# Fitting a nanobody to an archaeal zinc ribbon protein

How does a binder cover a surface that is partly greasy and partly charged? This site, on an archaeal zinc ribbon domain-containing protein, mixes hydrophobic side chains with glutamates across helices, strands and loops. Burying hydrocarbon is generally favourable, but taking water from a charge or a backbone amide is costly unless a partner replaces it.

Target sequence: MAKANKKIKYEVLNIMAAIELKQEMDLKHISEVIKGAEYKPESFEGLIYRPPWSYAVVVLRKDGKAICTNVKSMEEVEKVFGGFIEELKRAGVLKERKTCPSCGAILEEEDLVCLECGYVFPPPK

Starting nanobody: QVQLQESGGGLVQPGGSLRLSCTASESILSLNAMGWYRQISGKERELVARIEIRSGITDYSDSVKGRFTITRDNTKNTVYLQMNSLKRGDTAVYYCNAERLIFGFKAHIWGQGTQVTVSS

Computed backbone of the complex, before any changes:
């Protein structure tokens, strides 16, 4: 019996919030090492993560863009995405990058100017 | 529950004007920026106008420069988009957007969208 192939396009969802991790993500591996994560590419193009403490749903794409839905406030968005990022860090799937000392934004090691606030890094010695 | 509430969309003739409003349910002073994106049917969502909350610096797409103006009222947690000299090509769903950092990563928080239709 052939299963129905129901692919849900990312942009069809009613998006409450989105975040960019700015790296490629191995969705299969992530689904194997993070509890609450599910990846079934024959049915859906993204990884689905459900935090156990919230009704929120996180959808992560392999290009590092994620959305969350079913959240009630900007505070909940921060907790949901923050918790997911902590799980990714714990699992060792986020690459190491520097942070802006002025605003805290994630930057590439070669960046000389913060793209978010304009802070200028001192020249290397 | 709606985090960002848009209003002011509607039907207008070419050359007309509309004013969009977006009110946040929480203080906007902790945000990096607020702004407006639009989705023209069959296309990806694109930036229209953006204002940095702390600095007041604005950024506009080339297609709307000189016609649209973004402003904010921090005491009402509201941003406005004044849309003048509207063209048929401005027909789209307009989404309010808020930006903040979460563990250093940029996050976008979206409203539900409001339809703007420019037609005779």
């Amino acid at each position: 019996m052939a299963k129905a192939n129901k692919k849900i396009k990312y942009e069809v969802l009613n998006i409450m919030a989105a975040i960019e991790l700015k790296q490629e993500m191995d969705l299969k591996h992530i689904s194997e090492v993070i509890k609450g994560a599910e990846y079934k590419p024959e049915s859906f193009e993204g990884l689905i993560y459900r935090p156990p403490w919230s009704y929120a749903v996180v959808v992560l794409r392999k290009d590092g863009k994620a959305i969350c839905t079913n959240v009630k406030s900007m505070e909940e968005v921060e907790k949901v995405f923050g918790g997911f990022i902590e799980e990714l860090k714990r699992a060792g799937v986020l690459k190491e990058r520097k942070t802006c000392p002025s605003c805290g934004a994630i930057l590439e090691e070669e960046d000389l100017v913060c793209l978010e606030c304009g802070y200028v890094f001192p020249p290397p010695k | 529950q709606v985090q960002l509430q848009e209003s002011g969309g509607g039907l207008v003739q070419p050359g007309g004007s509309l004013r969009l409003s977006c009110t946040a349910s929480e203080s906007i002073l902790s945000l990096n920026a607020m702004g407006w994106y639009r989705q023209i049917s069959g296309k990806e969502r694109e930036l229209v106008a953006r204002i940095e909350i702390r600095s007041g610096i604005t950024d506009y797409s080339d297609s709307v420069k000189g016609r649209f103006t973004i402003t904010r009222d921090n005491t009402k947690n509201t941003v406005y988009l004044q849309m003048n000299s509207l063209k048929r090509g401005d027909t789209a769903v307009y989404y309010c957007n808020a930006e903040r950092l979460i563990f250093g990563f940029k996050a976008h928080i979206w409203g539900q969208g409001t339809q703007v239709t420019v037609s005779s």

All structures and binding effects here are computed, not measured. Numbering runs sequentially along each chain and follows no antibody scheme. Residues belong to the nanobody unless called the target's. Each candidate is built from and compared with the current lead, initially the starting nanobody.

## Candidate 1

Does Leu101Phe improve complementarity with the target?

Prediction: Yes, binding improves.

In the CDR3 loop, Leu101 rests against target Ala105. Phenylalanine keeps that contact and also reaches target Glu116, so the larger ring plausibly covers more surface. This becomes the current lead.

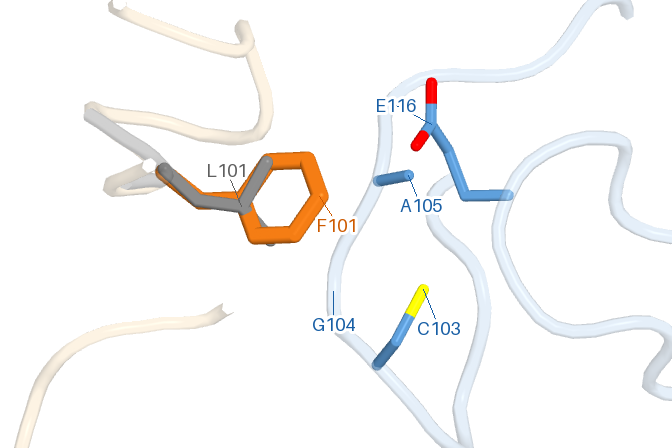
Leu101Phe near target Ala105 and Glu116, with the old side chain gray, the new one orange and target residues blue. Dashes in these pictures mark polar contacts in a single prediction; the discussion ignores those that don't recur across predictions.

## Candidate 2

What verdict would you give Phe105Leu?

Prediction: Unfavourable; binding drops sharply.

Phe105 in CDR3 nestles among target Ile19, Leu21, Ile85, Arg97 and Ile106. With leucine, the nanobody docks differently, placing this residue against target Phe44, Glu45 and Arg61. In this sequence, the smaller side chain may anchor the original arrangement less well. The lead stands.

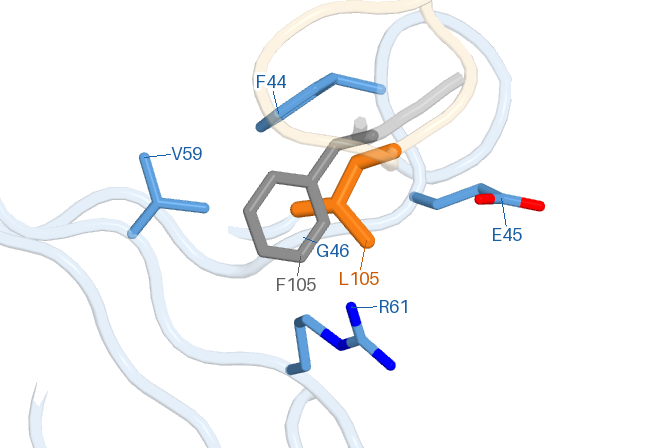
Phe105Leu near target Phe44, Glu45 and Arg61, with the old binder overlaid on the new pose.

## Candidate 3

Is Phe103Leu + Phe105Val harmful or helpful?

Prediction: Neither, apparently.

The docking shifts again. In CDR3, position 103 trades target Gly82, Ile85 and Glu86 for target Met16, while Val105 meets target Phe44, Glu45, Gly46 and Arg61. The contacts do not explain why this arrangement fares about as well. Neither change is kept.

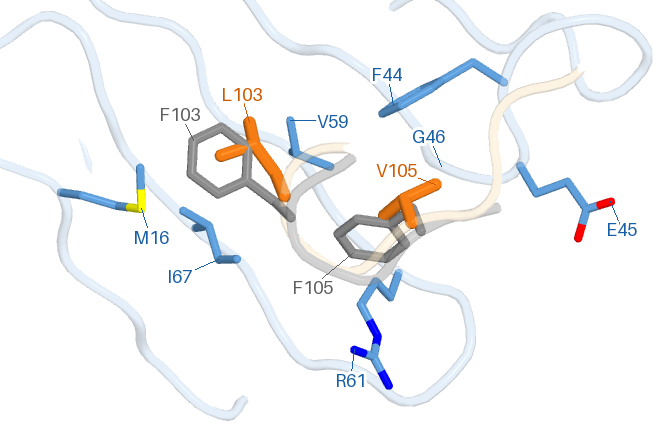
Phe103Leu + Phe105Val near target Met16, Phe44 and Arg61, with the old binder overlaid on the new pose.

## Candidate 4

Tighter or looser binding after Glu26Asp + Arg100Lys?

Prediction: Tighter.

Both changes preserve charge. In CDR1, the shorter Asp26 still touches target Met74. In CDR3, Lys100 stays against target Glu78 but lacks arginine's salt bridge. These contacts offer no clear reason for the gain, and neither change can be credited alone. Both carry forward.

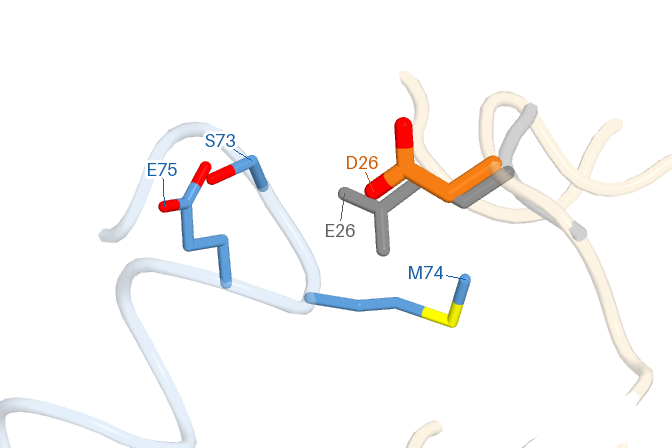
Glu26Asp beside target Ser73, Met74 and Glu75.

## Candidate 5

Does Asp26Ala + Lys100Arg improve the fit at the interface?

Prediction: No, binding worsens.

Arg100 recovers the salt bridge to target Glu78, but Ala26 loses its hold on target Met74. That loss may outweigh the bridge, though the pair leaves the cause open. Asp26 and Lys100 stay.

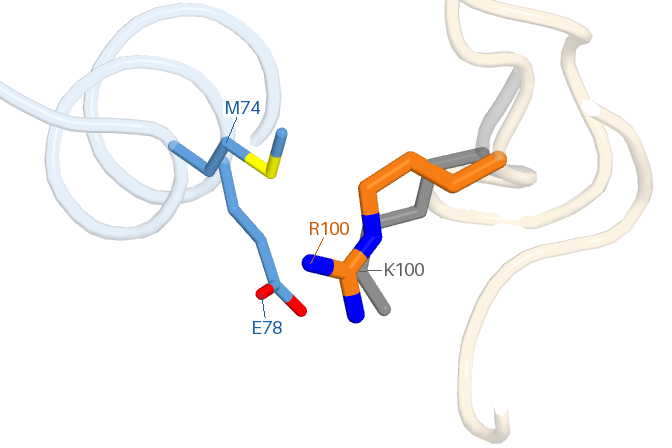
Lys100Arg beside target Met74 and Glu78.

## Candidate 6

How would you judge Lys106Pro + His108Lys?

Prediction: Unfavourable; binding falls steeply.

In CDR3, proline gives up Lys106's salt bridge to target Glu116, although it touches target Glu20, Lys22 and Ile106 and makes a backbone hydrogen bond to that Glu20. Position 108 keeps its backbone bond to target Ala18, and Lys100 gains a bridge to target Glu78. Proline's rigidity or the lost charge pair may cost more than these additions return. The lead is unchanged.

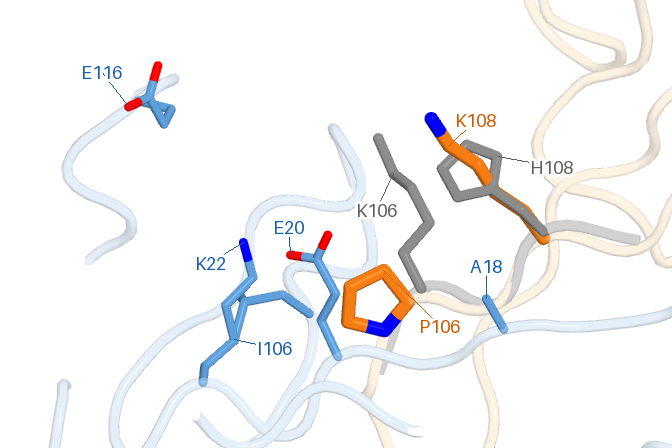
Lys106Pro + His108Lys among target Ala18, Glu20, Lys22, Ile106 and Glu116.

## Candidate 7

Does Gly104Asn + Phe105Leu help or harm?

Prediction: It harms, apparently a great deal.

In the lead, CDR3's Gly104 forms a backbone hydrogen bond with target Ile106, which Phe105 also touches. The candidate has no reliable modelled placement. Asparagine may crowd this close approach, but its effect is not isolated. Both changes are dropped.

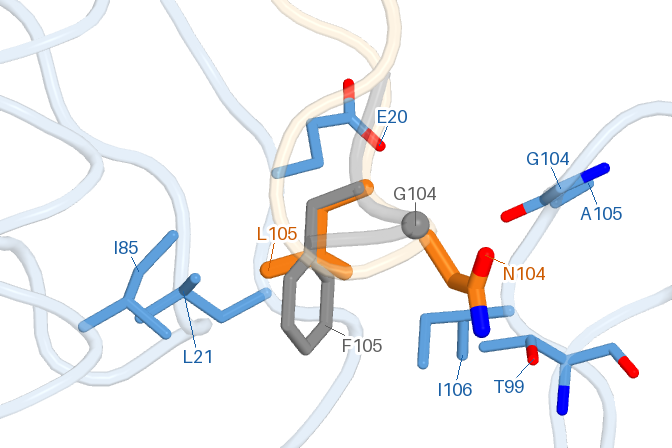
Gly104Asn + Phe105Leu overlaid on the earlier pose, near target Leu21, Ile85 and Ile106.

## Candidate 8

Is binding tighter or looser with Phe105Leu + Ala107Gly?

Prediction: Much looser.

Both original CDR3 residues lean on target Ile19. Shrinking them removes hydrocarbon, and glycine adds flexibility, which together could unsettle the loop. No trustworthy complex emerges to confirm this, and the lead holds.

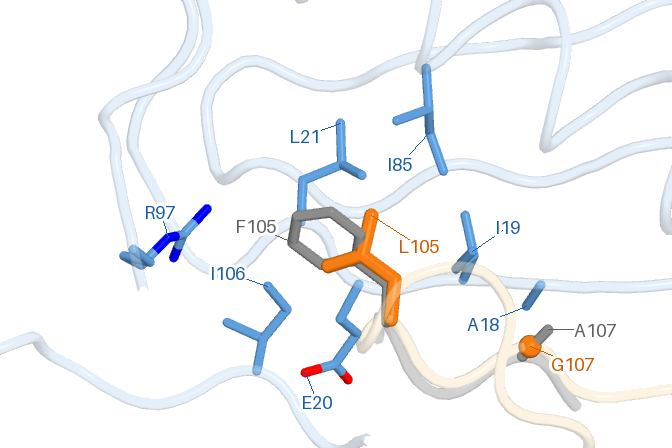
Phe105Leu + Ala107Gly overlaid on the earlier pose, near target Ile19, Leu21 and Ile106.

## Candidate 9

Does Lys100Arg + Lys106Pro make the surfaces more complementary?

Prediction: No, binding worsens greatly.

The lead's Lys100 touches target Glu78, and Lys106 pairs with target Glu116. The new contacts are too uncertain to read. Proline is a suspect, being shared with candidate 6, but arginine may contribute. Both lysines remain.

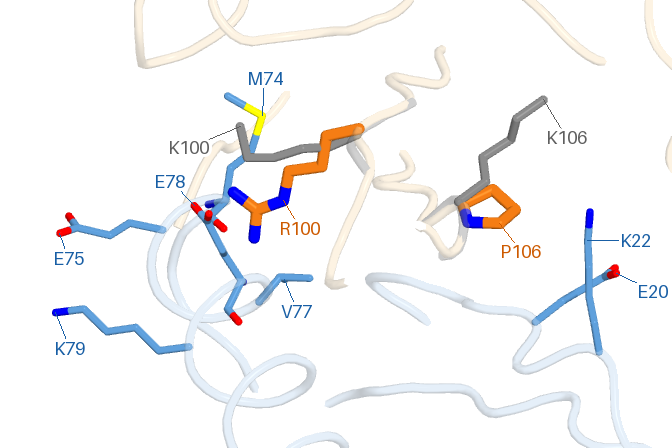
Lys100Arg + Lys106Pro overlaid on the earlier pose, near target Glu20, Lys22 and Glu78.

## Candidate 10

What is your verdict on Ile102Phe + Phe103Leu?

Prediction: Unfavourable; binding goes far down.

In CDR3, Ile102 fits against target Ile19, Glu78 and Phe81, while Phe103 covers target Gly82, Ile85 and Glu86. Moving the ring one position earlier leaves no convincing docking, perhaps because it overfills isoleucine's space. The lead stays.

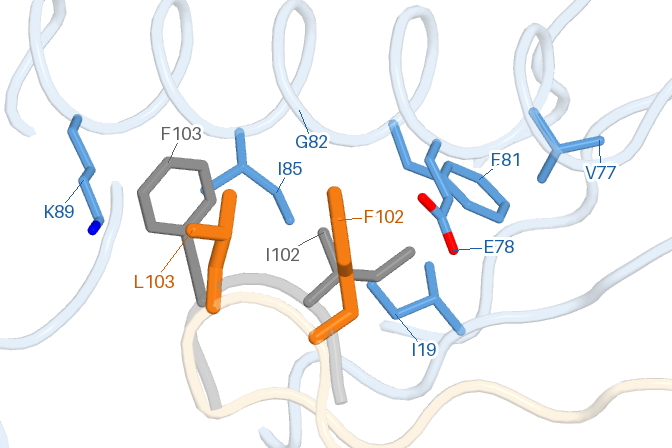
Ile102Phe + Phe103Leu near target Ile19, Glu78, Phe81 and Ile85.

## Candidate 11

Is Asp26Glu + His108Pro helpful or harmful?

Prediction: Very harmful, apparently.

Asp26 contacts target Met74, and His108 bonds backbone to backbone with target Ala18. Proline lacks an amide hydrogen and could disrupt that strand pairing, although glutamate may also matter. The candidate cannot be placed with confidence and is set aside.

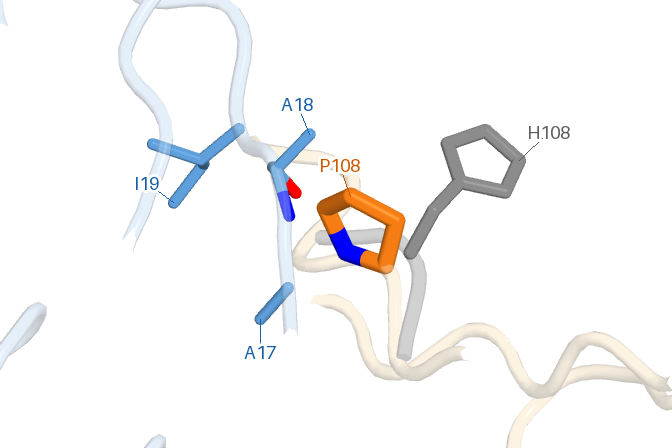
His108Pro overlaid on the earlier pose, beside target Ala17, Ala18 and Ile19.

## Candidate 12

Tighter or looser after Ile102Gln?

Prediction: Far looser.

This lone change puts a polar amide where isoleucine meets target Ile19 and Phe81, and the bound arrangement becomes uncertain. Those hydrophobic neighbours probably cannot repay the cost of stripping water from glutamine. Ile102 is retained.

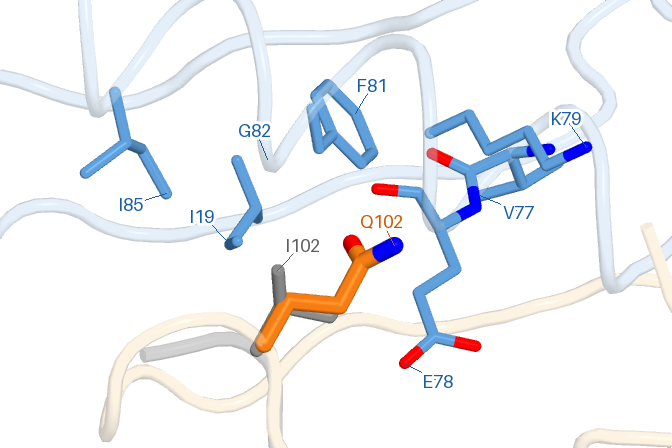
Ile102Gln overlaid on the earlier pose, near target Ile19, Val77, Glu78 and Phe81.

## Candidate 13

Does Lys106Pro alone improve complementarity?

Prediction: No, binding is much worse.

The side chain that pairs with target Glu116 is gone, and no dependable docking remains. Proline is thus enough to cause a large predicted loss, whether through missing charge or a constrained backbone. The lead keeps lysine.

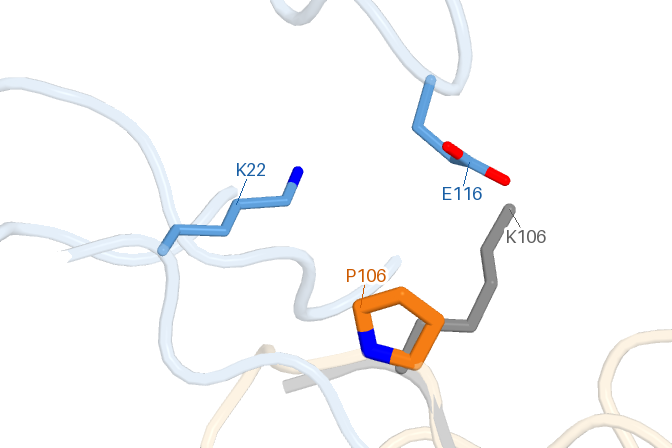
Lys106Pro overlaid on the earlier pose, near target Lys22 and Glu116.

## Candidate 14

What verdict does Phe103Arg + Phe105Leu deserve?

Prediction: Favourable; binding goes up.

Arg103 preserves phenylalanine's contacts with target Gly82, Ile85 and Glu86 and adds a salt bridge to that glutamate. Arginine offers both a hydrocarbon stem and a charged tip. Leu105 holds target Ile19, Leu21 and Ile106 but releases target Ile85 and Arg97.

Elsewhere, framework Gln3 and Ser25 gain hydrogen bonds to the backbone of target Met16 and Met74, respectively, while Ile102 leaves target Ile19. Since Phe105Leu alone fares badly in an earlier lead, Arg103 plausibly compensates for it, though arginine is never tried alone. This candidate becomes the current lead.

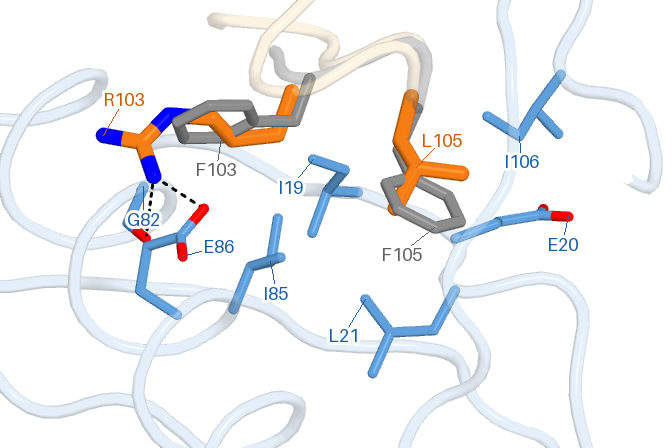
Phe103Arg + Phe105Leu among target Ile19, Leu21, Ile85, Glu86 and Ile106.

## Candidate 15

Is Ile102Gly + His108Phe harmful or helpful?

Prediction: Severely harmful, it seems.

Glycine deletes the side chain now touching target Val77, Glu78 and Phe81, while phenylalanine replaces the histidine paired with target Ala18. No credible complex results. Lost packing at 102 would fit candidate 12, but either change could contribute. Neither is adopted.

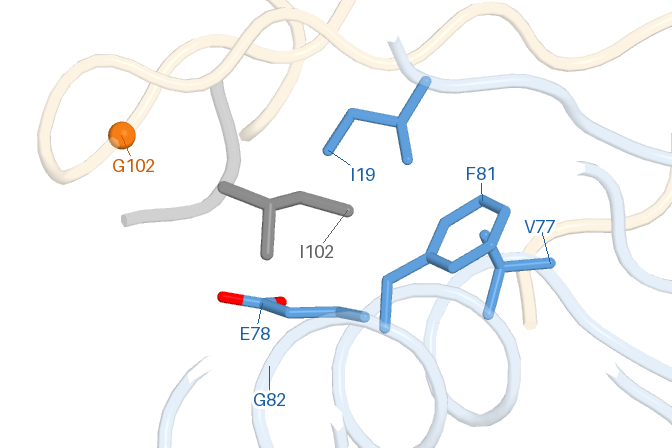
Ile102Gly overlaid on the earlier pose, near target Val77, Glu78 and Phe81.

## Candidate 16

Would you expect tighter or looser binding from Leu31Gln + Arg103Tyr?

Prediction: Looser, by a wide margin.

Glutamine makes a CDR1 residue that touches target Met74 polar, and tyrosine cannot reproduce arginine's salt bridge to target Glu86. Either could explain the loss, and the docking is too doubtful to tell. The lead stands.

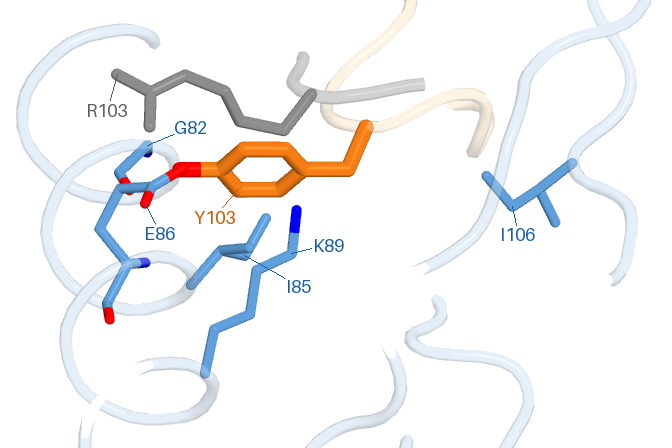
Arg103Tyr overlaid on the earlier pose, near target Gly82, Ile85 and Glu86.

## Candidate 17

Does Asp26Pro improve the match to the target?

Prediction: No, binding worsens sharply.

In the current lead, Asp26 touches target Met74 and hydrogen-bonds to the backbone of target Met74 and Glu75, despite the latter's like charge. Proline makes no lasting contact. Nearby, Gln3 loses target Met16 and Ala24 loses target Met74, while Trp110 and Leu4, respectively, settle against them. That packing apparently cannot replace the hydrogen bonds. Asp26 stays.

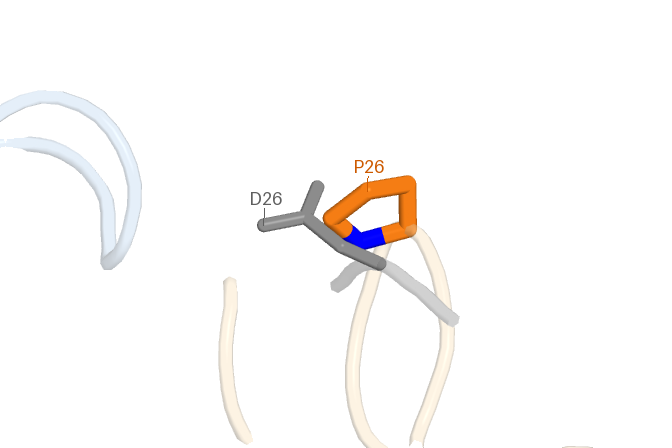
Asp26Pro with the old binder overlaid on the new pose and no target residue close enough to draw.

## Candidate 18

How would you rate Gly104Arg + Ile109Thr?

Prediction: Unfavourable; binding declines greatly.

In CDR3, Gly104 only grazes target Gly104, Ala105 and Ile106, while Ile109 lies against target Met74 and Val77. Arginine may crowd the strand, and threonine may weaken the greasy contact, but no reliable structure separates these possibilities. Neither change is kept.

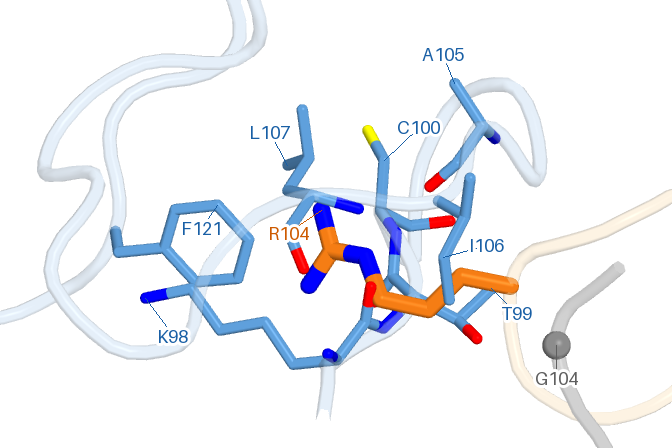
Gly104Arg overlaid on the earlier pose, near target Thr99, Ala105 and Ile106.

## What this target wants

The best design is candidate 14, carrying Glu26Asp + Arg100Lys + Leu101Phe + Phe103Arg + Phe105Leu. It is predicted to bind far better than the start, with a confidently modelled interface.

Final nanobody: QVQLQESGGGLVQPGGSLRLSCTASDSILSLNAMGWYRQISGKERELVARIEIRSGITDYSDSVKGRFTITRDNTKNTVYLQMNSLKRGDTAVYYCNAEKFIRGLKAHIWGQGTQVTVSS

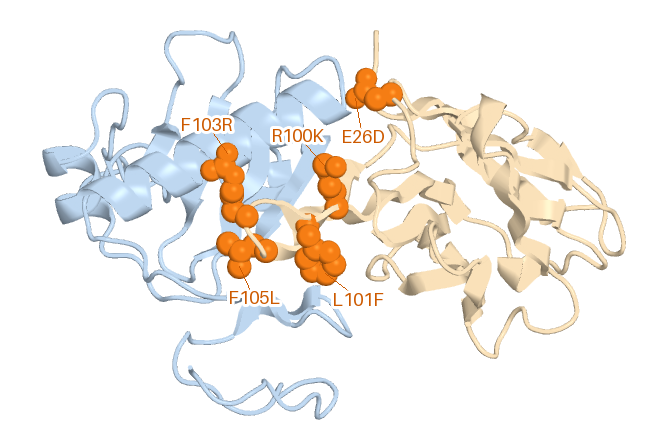
The final complex, with the target pale blue, the binder pale orange and side chains that differ from the start as orange spheres.

The predictions favour a hydrophobic centre: Ile102 against target Val77 and Phe81, Leu105 and Ala107 against target Ile19, and Leu31 and Ile109 against target Met74. Leucine at 105 succeeds only alongside Arg103. Phenylalanine is favoured at 101, although its early contacts do not persist in the final model.

Around that centre, they favour polar partners: Lys100 and Arg103 for target Glu78 and Glu86, and a short hydrogen-bond acceptor, Asp26, for the backbone of target Met74 and Glu75. The backbones of His108 and Trp110 pair with target Ala18 and Met16.

They argue against proline at 26 or 106 and polar glutamine at 102, each tested alone. On the weaker evidence of paired changes, they also discourage proline at 108, a ring or glycine at 102, added bulk at 104, and polar replacements at 31 or 109.